# Editing an antibody Fv against a pentatricopeptide repeat protein

The target is a pentatricopeptide repeat-containing protein from Pentapetalae, possibly a single domain of it.

Target sequence (residues unprefixed): MVDLLSRSGRLKTAYELLKLMPVEPHARAWGALLGACKLHCNIEIGELVASKLLEIEPQNAGNYVLLSNIYAAAERWLDISLVRNKMKERGVKKIPGRSWISSEG

Starting Fv (heavy chain H:, light chain L:, each numbered sequentially): VH: EVQLVESGGGLVQPKGSLKLSCATSGFNFEYSNMHWVRQAPGKDLEWVARIKVKLEDSATYYAASVKDRITISRDDSQSMLYLEMNSLRSEDTAMYYCVRGGPGPFSPSRIFWGQGTTLTVSS VL: EIQMTQTTSSLSASLGDRVTISCRASQDISNYLNWYQQQPDGAVKLLIYYASYLRSGVPSRFSGSGSGTDYSLTITNLEQEDIATYFCQQSYSNLWTFGGGTKLEIK

Structure prediction before any mutation:
Amino acid sequence: MVDLLSRSGRLKTAYELLKLMPVEPHARAWGALLGACKLHCNIEIGELVASKLLEIEPQNAGNYVLLSNIYAAAERWLDISLVRNKMKERGVKKIPGRSWISSEG
Amino acid sequence: EVQLVESGGGLVQPKGSLKLSCATSGFNFEYSNMHWVRQAPGKDLEWVARIKVKLEDSATYYAASVKDRITISRDDSQSMLYLEMNSLRSEDTAMYYCVRGGPGPFSPSRIFWGQGTTLTVSS
Amino acid sequence: EIQMTQTTSSLSASLGDRVTISCRASQDISNYLNWYQQQPDGAVKLLIYYASYLRSGVPSRFSGSGSGTDYSLTITNLEQEDIATYFCQQSYSNLWTFGGGTKLEIK
Repeated sequence: MVDLLSRSGRLKTAYELLKLMPVEPHARAWGALLGACKLHCNIEIGELVASKLLEIEPQNAGNYVLLSNIYAAAERWLDISLVRNKMKERGVKKIPGRSWISSEG
Repeated sequence: EVQLVESGGGLVQPKGSLKLSCATSGFNFEYSNMHWVRQAPGKDLEWVARIKVKLEDSATYYAASVKDRITISRDDSQSMLYLEMNSLRSEDTAMYYCVRGGPGPFSPSRIFWGQGTTLTVSS
Repeated sequence: EIQMTQTTSSLSASLGDRVTISCRASQDISNYLNWYQQQPDGAVKLLIYYASYLRSGVPSRFSGSGSGTDYSLTITNLEQEDIATYFCQQSYSNLWTFGGGTKLEIK
């Protein structure tokens, strides 16, 4: 249900449905919604979803990358710097393992 | 252009009641956490209350100094923020500011203050 | 709750001077520290957020620094328009708290 709503761009409804579900674990569902926020260029819901994910999975670099990409699409460059500082503060390494495997290109 | 315009201030008797309003425009009010901050004459700024976005159940938070006497509320359809105050005391005399917040700690760049409205509780 | 202390309540300086205003938090606030300028008429605007990031439209003569519990606002080449009171504020917790303010006067 949530995944279908997210892909169809019904982001507000997906958010509301996720809040009603049993608390844990919902990181995958919130992550899908964050990806949909990037796809549909929805900063407002994207920031809310990212706040949830950074509490649930504070060490998952992918969530910080997605949020940075949302800010980049909106040309919110200073906010990208804040995301990077948050990663540094929390000791989250950029994982070039996923990125350095692809960054040989 | 972001605008926050407070109104409803004035002179009130002790133990009286007053409702402040903040009309907003130029931003997506529905997705903004909102605050009231006050400053008594010659005193420090004091945070009073916060209300979260509707997607977070419009959850409310209050400073201990005003708890149980104050209700913050929002009307997303009209982009209005309210502060209802009861049992007013002389220490509630202050300039009251409507303040836009962001949805989380990553967005302090969205903070914006209104001009303020003055509440005077007669002595 | 997190207490914010600005030990200097007022400063006098000359046009063109450099001044530094200090702010101390009662605990580590991880750079969730904002600086505000309050004009004599009461208008308040954000100058610096996240300890060191300059708000769009704020002159580059304003800068912020610090970490942990100790933070500073620096103003260079003071201008007449800088006559104001400067407040620090932590946003680390849901309960915002402000410093006592530093009133800047230009002689």

All structures and binding effects described here were computed, not measured.

## Trial 1: H:Leu55 and L:Tyr49

The starting design, serving as the first template, received glutamine in place of H:Leu55 and serine in place of L:Tyr49. Predicted affinity was far lower. In CDR-H2, the leucine had rested against Lys12, Tyr15, Glu16 and Leu48, while the framework tyrosine had touched Leu82. The variant could not be placed reliably on the target, so any cost from losing nonpolar contact is only an inference.

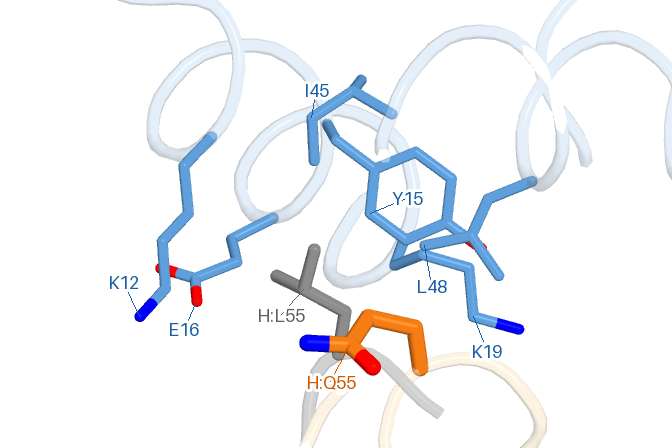
Glutamine (orange) in place of H:Leu55 (gray), with target residues in blue, including Lys12, Tyr15, Glu16 and Leu48. Each close-up shows one of several predicted models, with close polar atoms joined by dashes; the discussion ignores those that don't recur across predictions.

## Trial 2: H:Leu55, H:Pro103 and L:Ser30

With proline in place of H:Leu55, arginine in place of H:Pro103 and proline in place of L:Ser30, predicted affinity was much lower. H:Pro103, in CDR-H3, had lain against Glu47 and Leu48, and L:Ser30, in CDR-L1, had hydrogen-bonded to Glu89. Moving prolines can reshape loops, but no dependable model of the complex emerged to show what happened.

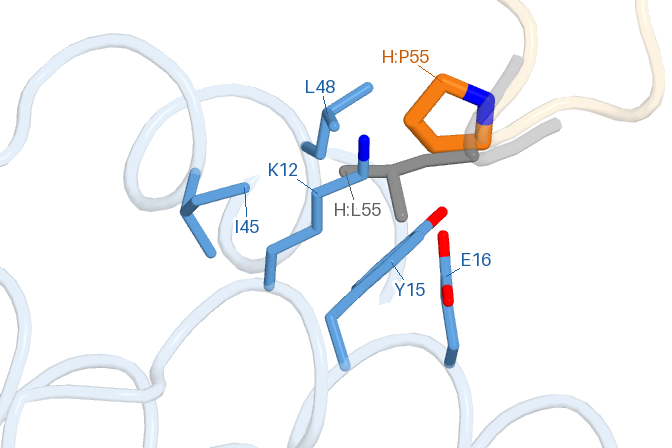
Proline in place of H:Leu55, beside Lys12, Tyr15, Glu16 and Leu48.

## Trial 3: L:Ser30, L:Tyr49 and L:Tyr50

The edits were arginine in place of L:Ser30, alanine in place of L:Tyr49 and glutamine in place of L:Tyr50. Predicted affinity was higher, and this became the template. Both smaller side chains still met Leu82, and the CDR-L2 glutamine formed a hydrogen bond to Asn85, which the tyrosine had simply leaned on. The arginine only grazed Glu89, giving up the serine's bond. Less bulk and an amide partner for Asn85 may have helped, though the edits were not separated.

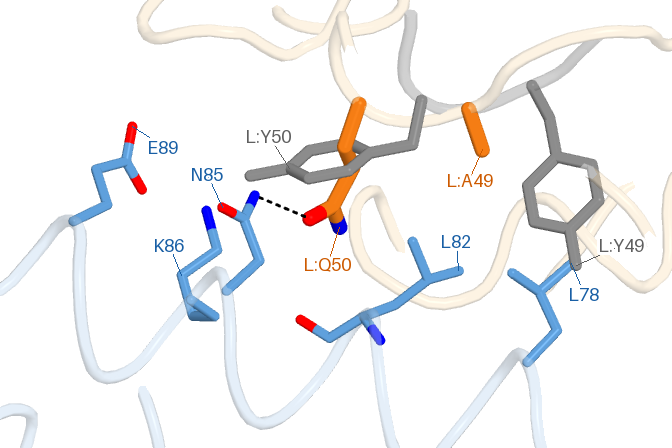
Glutamine in place of L:Tyr50 and alanine in place of L:Tyr49, near Leu82 and Asn85.

## Trial 4: H:Pro108 and L:Tyr53

Alanine in place of H:Pro108 and asparagine in place of L:Tyr53 gave higher predicted affinity, and both were carried forward. In CDR-H3, the proline had touched Leu82; the alanine met Leu78 and hydrogen-bonded to Asp79 through its backbone, which, unlike proline's, has an NH to donate. The asparagine left Ser81 but kept Leu82 and the bond to Asn85. H:Phe106 also gained contact with Leu82 and Val83 and a backbone hydrogen bond to Tyr71, suggesting a better-seated loop.

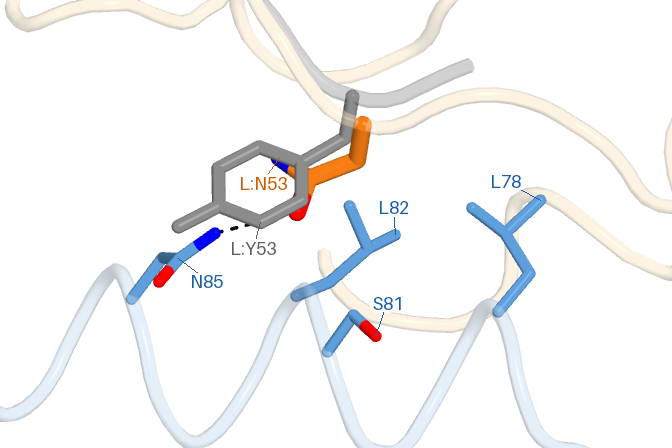
Asparagine in place of L:Tyr53, with Leu78, Ser81, Leu82 and Asn85.

## Trial 5: H:Tyr31 and L:Arg55

Phenylalanine in place of H:Tyr31 and histidine in place of L:Arg55 left predicted affinity about the same, and the template stood. The CDR-H1 ring still covered Glu44 and Ile45 and now reached Lys12 and Leu48, so its hydroxyl seemed dispensable. The histidine scarcely met Leu78, where the arginine had rested. Gains and losses elsewhere may have balanced.

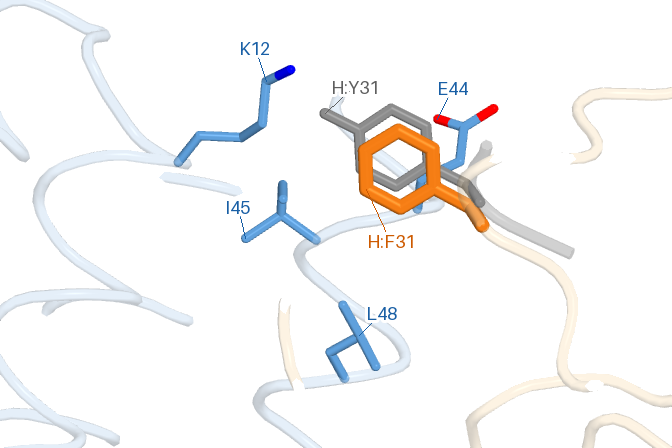
Phenylalanine in place of H:Tyr31, among Lys12, Glu44, Ile45 and Leu48.

## Trial 6: L:Ala49, L:Gln50 and L:Asn53

Tyrosine went in place of L:Ala49, L:Gln50 and L:Asn53. Predicted affinity was far lower. The restored rings all touched Leu82, and L:Tyr53 kept the bond to Asn85, so little changed locally. However, H:Ala108 lost Leu78 and Asp79, and H:Phe106 lost its bond to Tyr71. The rings together may have crowded the neighboring CDR-H3 out of position.

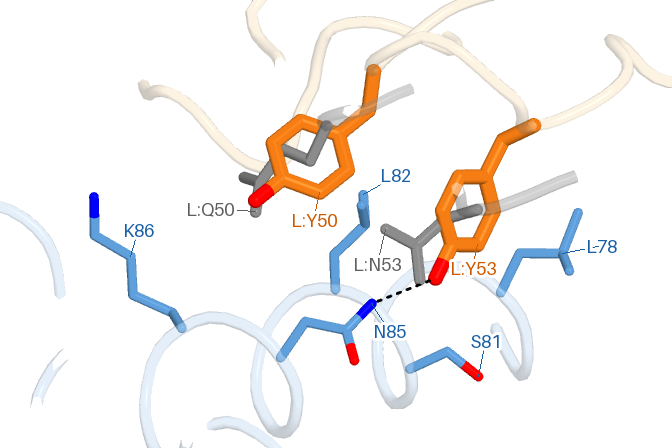
Tyrosines in place of L:Asn53 and L:Gln50, near Ser81, Leu82 and Asn85.

## Trial 7: H:Leu55 and H:Pro105

Predicted affinity was lower with isoleucine in place of H:Leu55 and serine in place of H:Pro105. The isoleucine kept Lys12, Tyr15 and Glu16 and made a backbone hydrogen bond to Lys19, but both it and H:Val53 lost Leu48. Leucine's shape may therefore matter as well as its hydrophobicity. The serine, like the proline, only brushed Ser51, but could have loosened CDR-H3, where H:Phe106 lost Leu82.

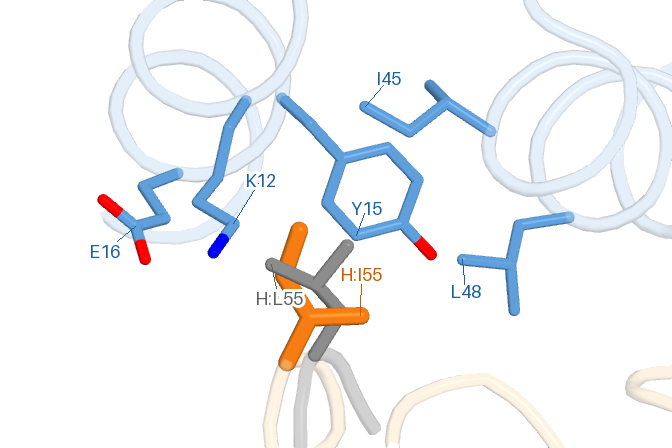
Isoleucine in place of H:Leu55, with Lys12, Tyr15, Glu16 and Leu48.

## Trial 8: H:Leu55 and H:Ala108

This trial put proline in place of H:Leu55 and leucine in place of H:Ala108. The result was far lower predicted affinity. The proline retained Tyr15 and Leu48 but no longer reached Lys12 or Glu16. H:Leu108 merely skimmed Asp79 and Leu82, without the alanine's Leu78 contact or backbone bond. One side chain was plausibly too short and the other too bulky.

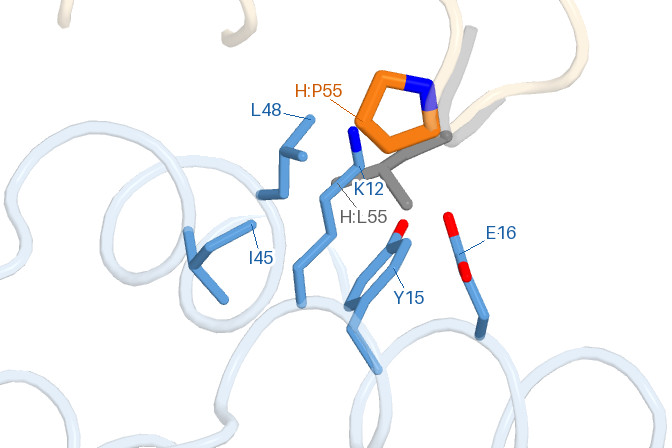
Proline in place of H:Leu55, shown with Lys12, Tyr15, Glu16 and Leu48.

## Trial 9: H:Ala108 and L:Tyr32

Leucine in place of H:Ala108, with phenylalanine in place of L:Tyr32, gave lower predicted affinity. The leucine settled on Leu82, again forfeiting Leu78 and the bond to Asp79. In CDR-L1, phenylalanine kept Lys86 and added Glu89, but lacked the hydroxyl to bond with Arg90. L:Arg30 also lost its backbone bond to Lys86. The new packing apparently did not repay these losses.

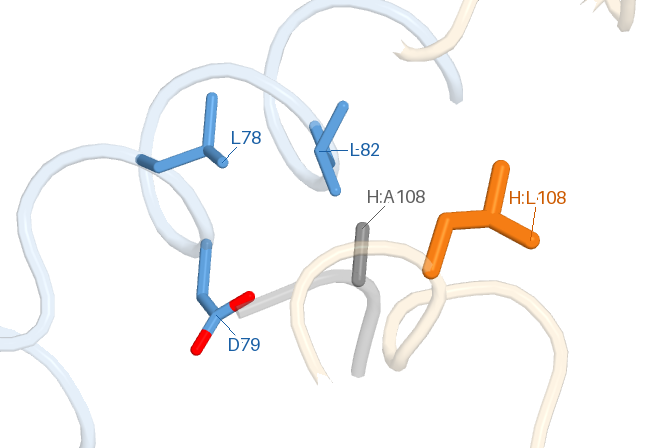
Leucine in place of H:Ala108, near Leu78, Asp79 and Leu82.

## Trial 10: H:Tyr31 and H:Ser109

With glutamine in place of H:Tyr31 and glycine in place of H:Ser109, predicted affinity was much lower. The glutamine touched Glu44 but missed the nonpolar Ile45. The glycine kept a backbone bond to Asp79 but lost the serine's side-chain bonds to Arg76 and Asp79, and the adjacent H:Ala108 also lost its hold. Either the missing ring or the missing hydroxyl could have been responsible.

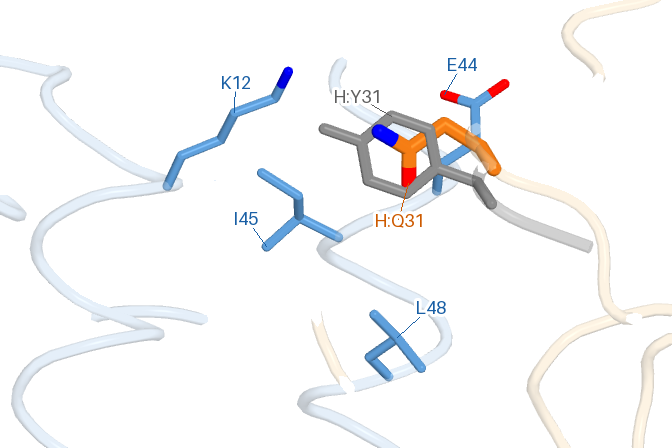
Glutamine in place of H:Tyr31, beside Glu44, Ile45 and Leu48.

## Trial 11: H:Asn28 and H:Tyr31

The edits were aspartate in place of H:Asn28 and phenylalanine in place of H:Tyr31. Predicted affinity was essentially unchanged, and neither was kept. The asparagine had hardly reached Glu44; the aspartate put a like charge near it, with no evident net penalty. Phenylalanine again covered Glu44 and Ile45 and added Lys12, supporting the idea that the ring mattered more than the hydroxyl.

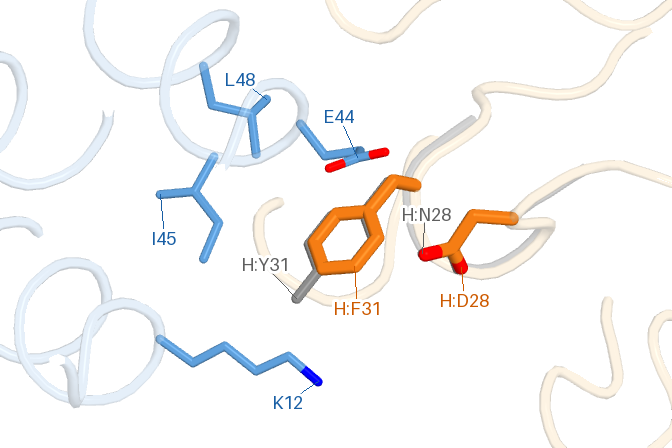
Phenylalanine in place of H:Tyr31 and aspartate in place of H:Asn28, near Lys12, Glu44 and Ile45.

## Trial 12: H:Phe106, H:Ala108 and L:Tyr32

Glycine in place of H:Phe106, threonine in place of H:Ala108 and proline in place of L:Tyr32 resulted in lower predicted affinity. The phenylalanine had nestled among Leu54, Leu67, Tyr71, Leu82, Val83 and Lys86, whereas glycine made no lasting contact. The threonine lost Leu78 and Asp79, and the proline lost Lys86 and Arg90. Emptying a largely hydrophobic site probably hurt, although all three positions gave up contacts.

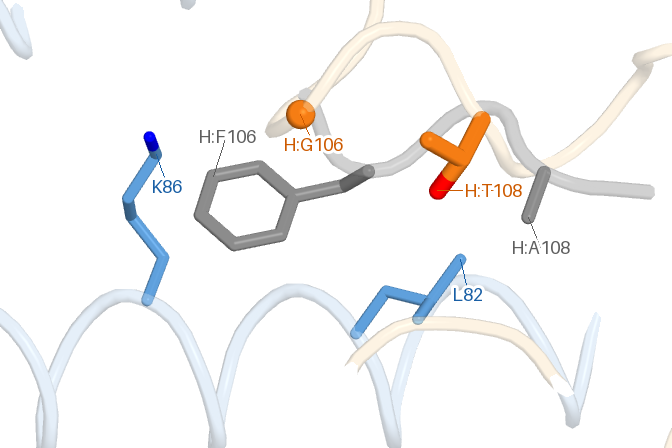
Glycine in place of H:Phe106 and threonine in place of H:Ala108, near Leu82 and Lys86, with the old binder overlaid on the new pose.

## Trial 13: H:Pro103 and L:Tyr32

This trial put alanine in place of H:Pro103 and glutamate in place of L:Tyr32. Predicted affinity was higher, making this the new template. The glutamate replaced the tyrosine's packing on Lys86 and bond to Arg90 with a salt bridge to Lys86. The alanine kept Leu48 but left Glu47, while H:Pro105 settled against Ala50, Ser51 and Leu54. Charge pairing, loop repacking or both may have contributed. H:Ala108 lost Leu78 and H:Phe106 lost its bond to Tyr71, so neither contact appeared essential.

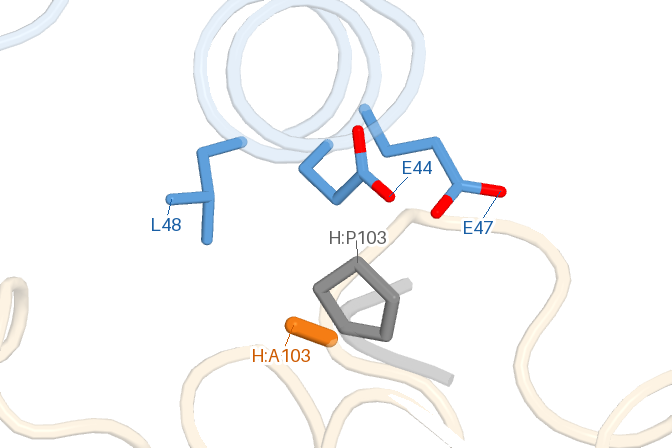
Alanine in place of H:Pro103, with Glu44, Glu47 and Leu48.

## Trial 14: H:Lys54 and H:Gly101

Predicted affinity barely moved with glutamate in place of H:Lys54 and serine in place of H:Gly101, so the template stayed. Neither position, in CDR-H2 and CDR-H3 respectively, held a steady target contact before or after, which probably explains the tolerance. H:Leu55 lost its backbone bond to Lys19 without apparent cost.

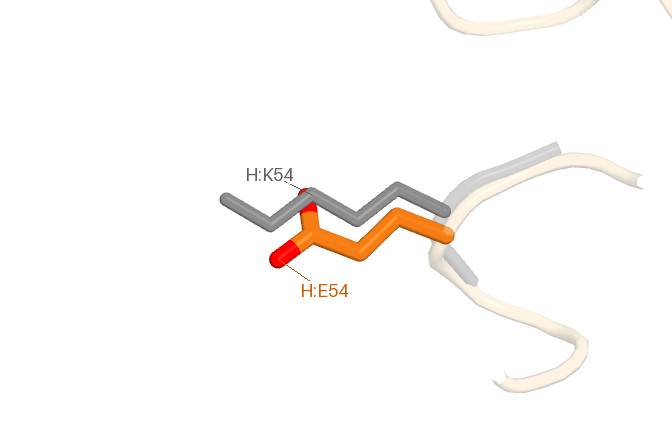
Glutamate in place of H:Lys54, with no target residue near enough to draw.

## Trial 15: H:Asp57 and L:Leu54

Tyrosine in place of H:Asp57 and phenylalanine in place of L:Leu54 gave about the same predicted affinity, and were not retained. The CDR-H2 aspartate's salt bridge to Lys19 gave way to ring packing on that lysine, perhaps an even trade. In CDR-L2, both leucine and phenylalanine only grazed Leu78.

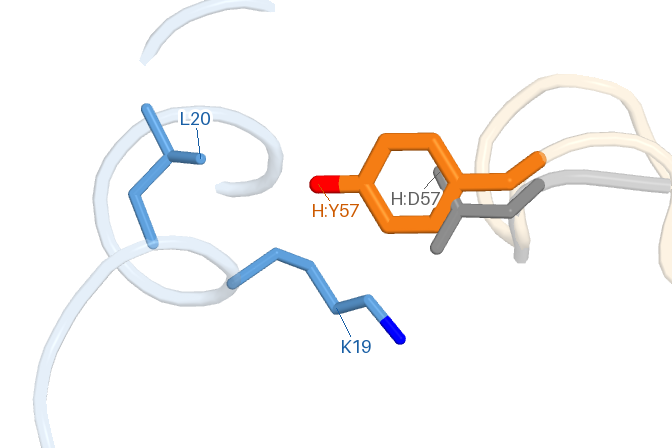
Tyrosine in place of H:Asp57, beside Lys19 and Leu20.

## Trial 16: H:Tyr31 and H:Leu55

With tryptophan in place of H:Tyr31 and aspartate in place of H:Leu55, predicted affinity was far lower. Both original residues had touched Leu48, and the variant yielded no trustworthy pose. Aspartate would bring negative charge near Glu16 and Leu48, and tryptophan might be oversized, but both explanations remain conjecture.

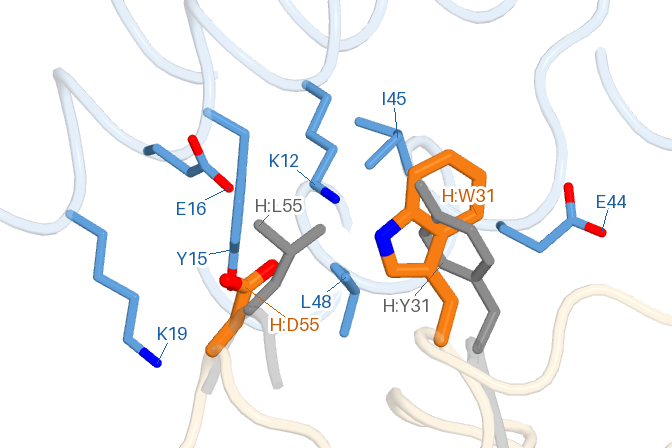
Aspartate in place of H:Leu55 and tryptophan in place of H:Tyr31, near Tyr15, Glu16, Ile45 and Leu48.

## The final design and what this target wants

The best design came from trial 13 and included the edits of trials 3 and 4. Its predicted affinity was far higher than the starting design's, and its interface was confidently modelled.

Final sequence: VH: EVQLVESGGGLVQPKGSLKLSCATSGFNFEYSNMHWVRQAPGKDLEWVARIKVKLEDSATYYAASVKDRITISRDDSQSMLYLEMNSLRSEDTAMYYCVRGGAGPFSASRIFWGQGTTLTVSS VL: EIQMTQTTSSLSASLGDRVTISCRASQDIRNELNWYQQQPDGAVKLLIAQASNLRSGVPSRFSGSGSGTDYSLTITNLEQEDIATYFCQQSYSNLWTFGGGTKLEIK

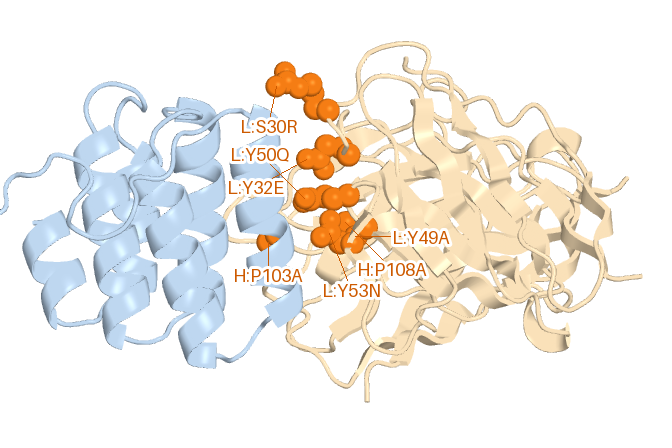
The final complex, with the target pale blue, the binder pale orange and side chains that differ from the start as orange spheres.

Because edits always came in groups, preferences at single positions are inferences. The predictions favored hydrophobic anchors: H:Leu55 against Tyr15 and Leu48, tyrosine or phenylalanine at H:31 over Ile45, and H:Phe106 against Leu67, Leu82 and Val83. Around the last, they favored alanine at H:103 and H:108, with H:Pro105 retained and H:Ser109 bonding to Asp79.

On the light chain, they favored L:Ala49 with the amides L:Gln50 and L:Asn53 along Leu82 and Asn85, and complementary charges in CDR-L1: L:Glu32 with Lys86 and L:Arg30 with Glu89. Salt bridges from H:Glu30 to Lys12, H:Glu56 to Lys52 and H:Arg110 to Glu47 and Asp79 were also present, but those positions went untested.

The predictions argued against replacing H:Leu55, removing the ring at H:31 or H:106, placing side chains larger than alanine at H:108, and clustering tyrosines at L:49, L:50 and L:53.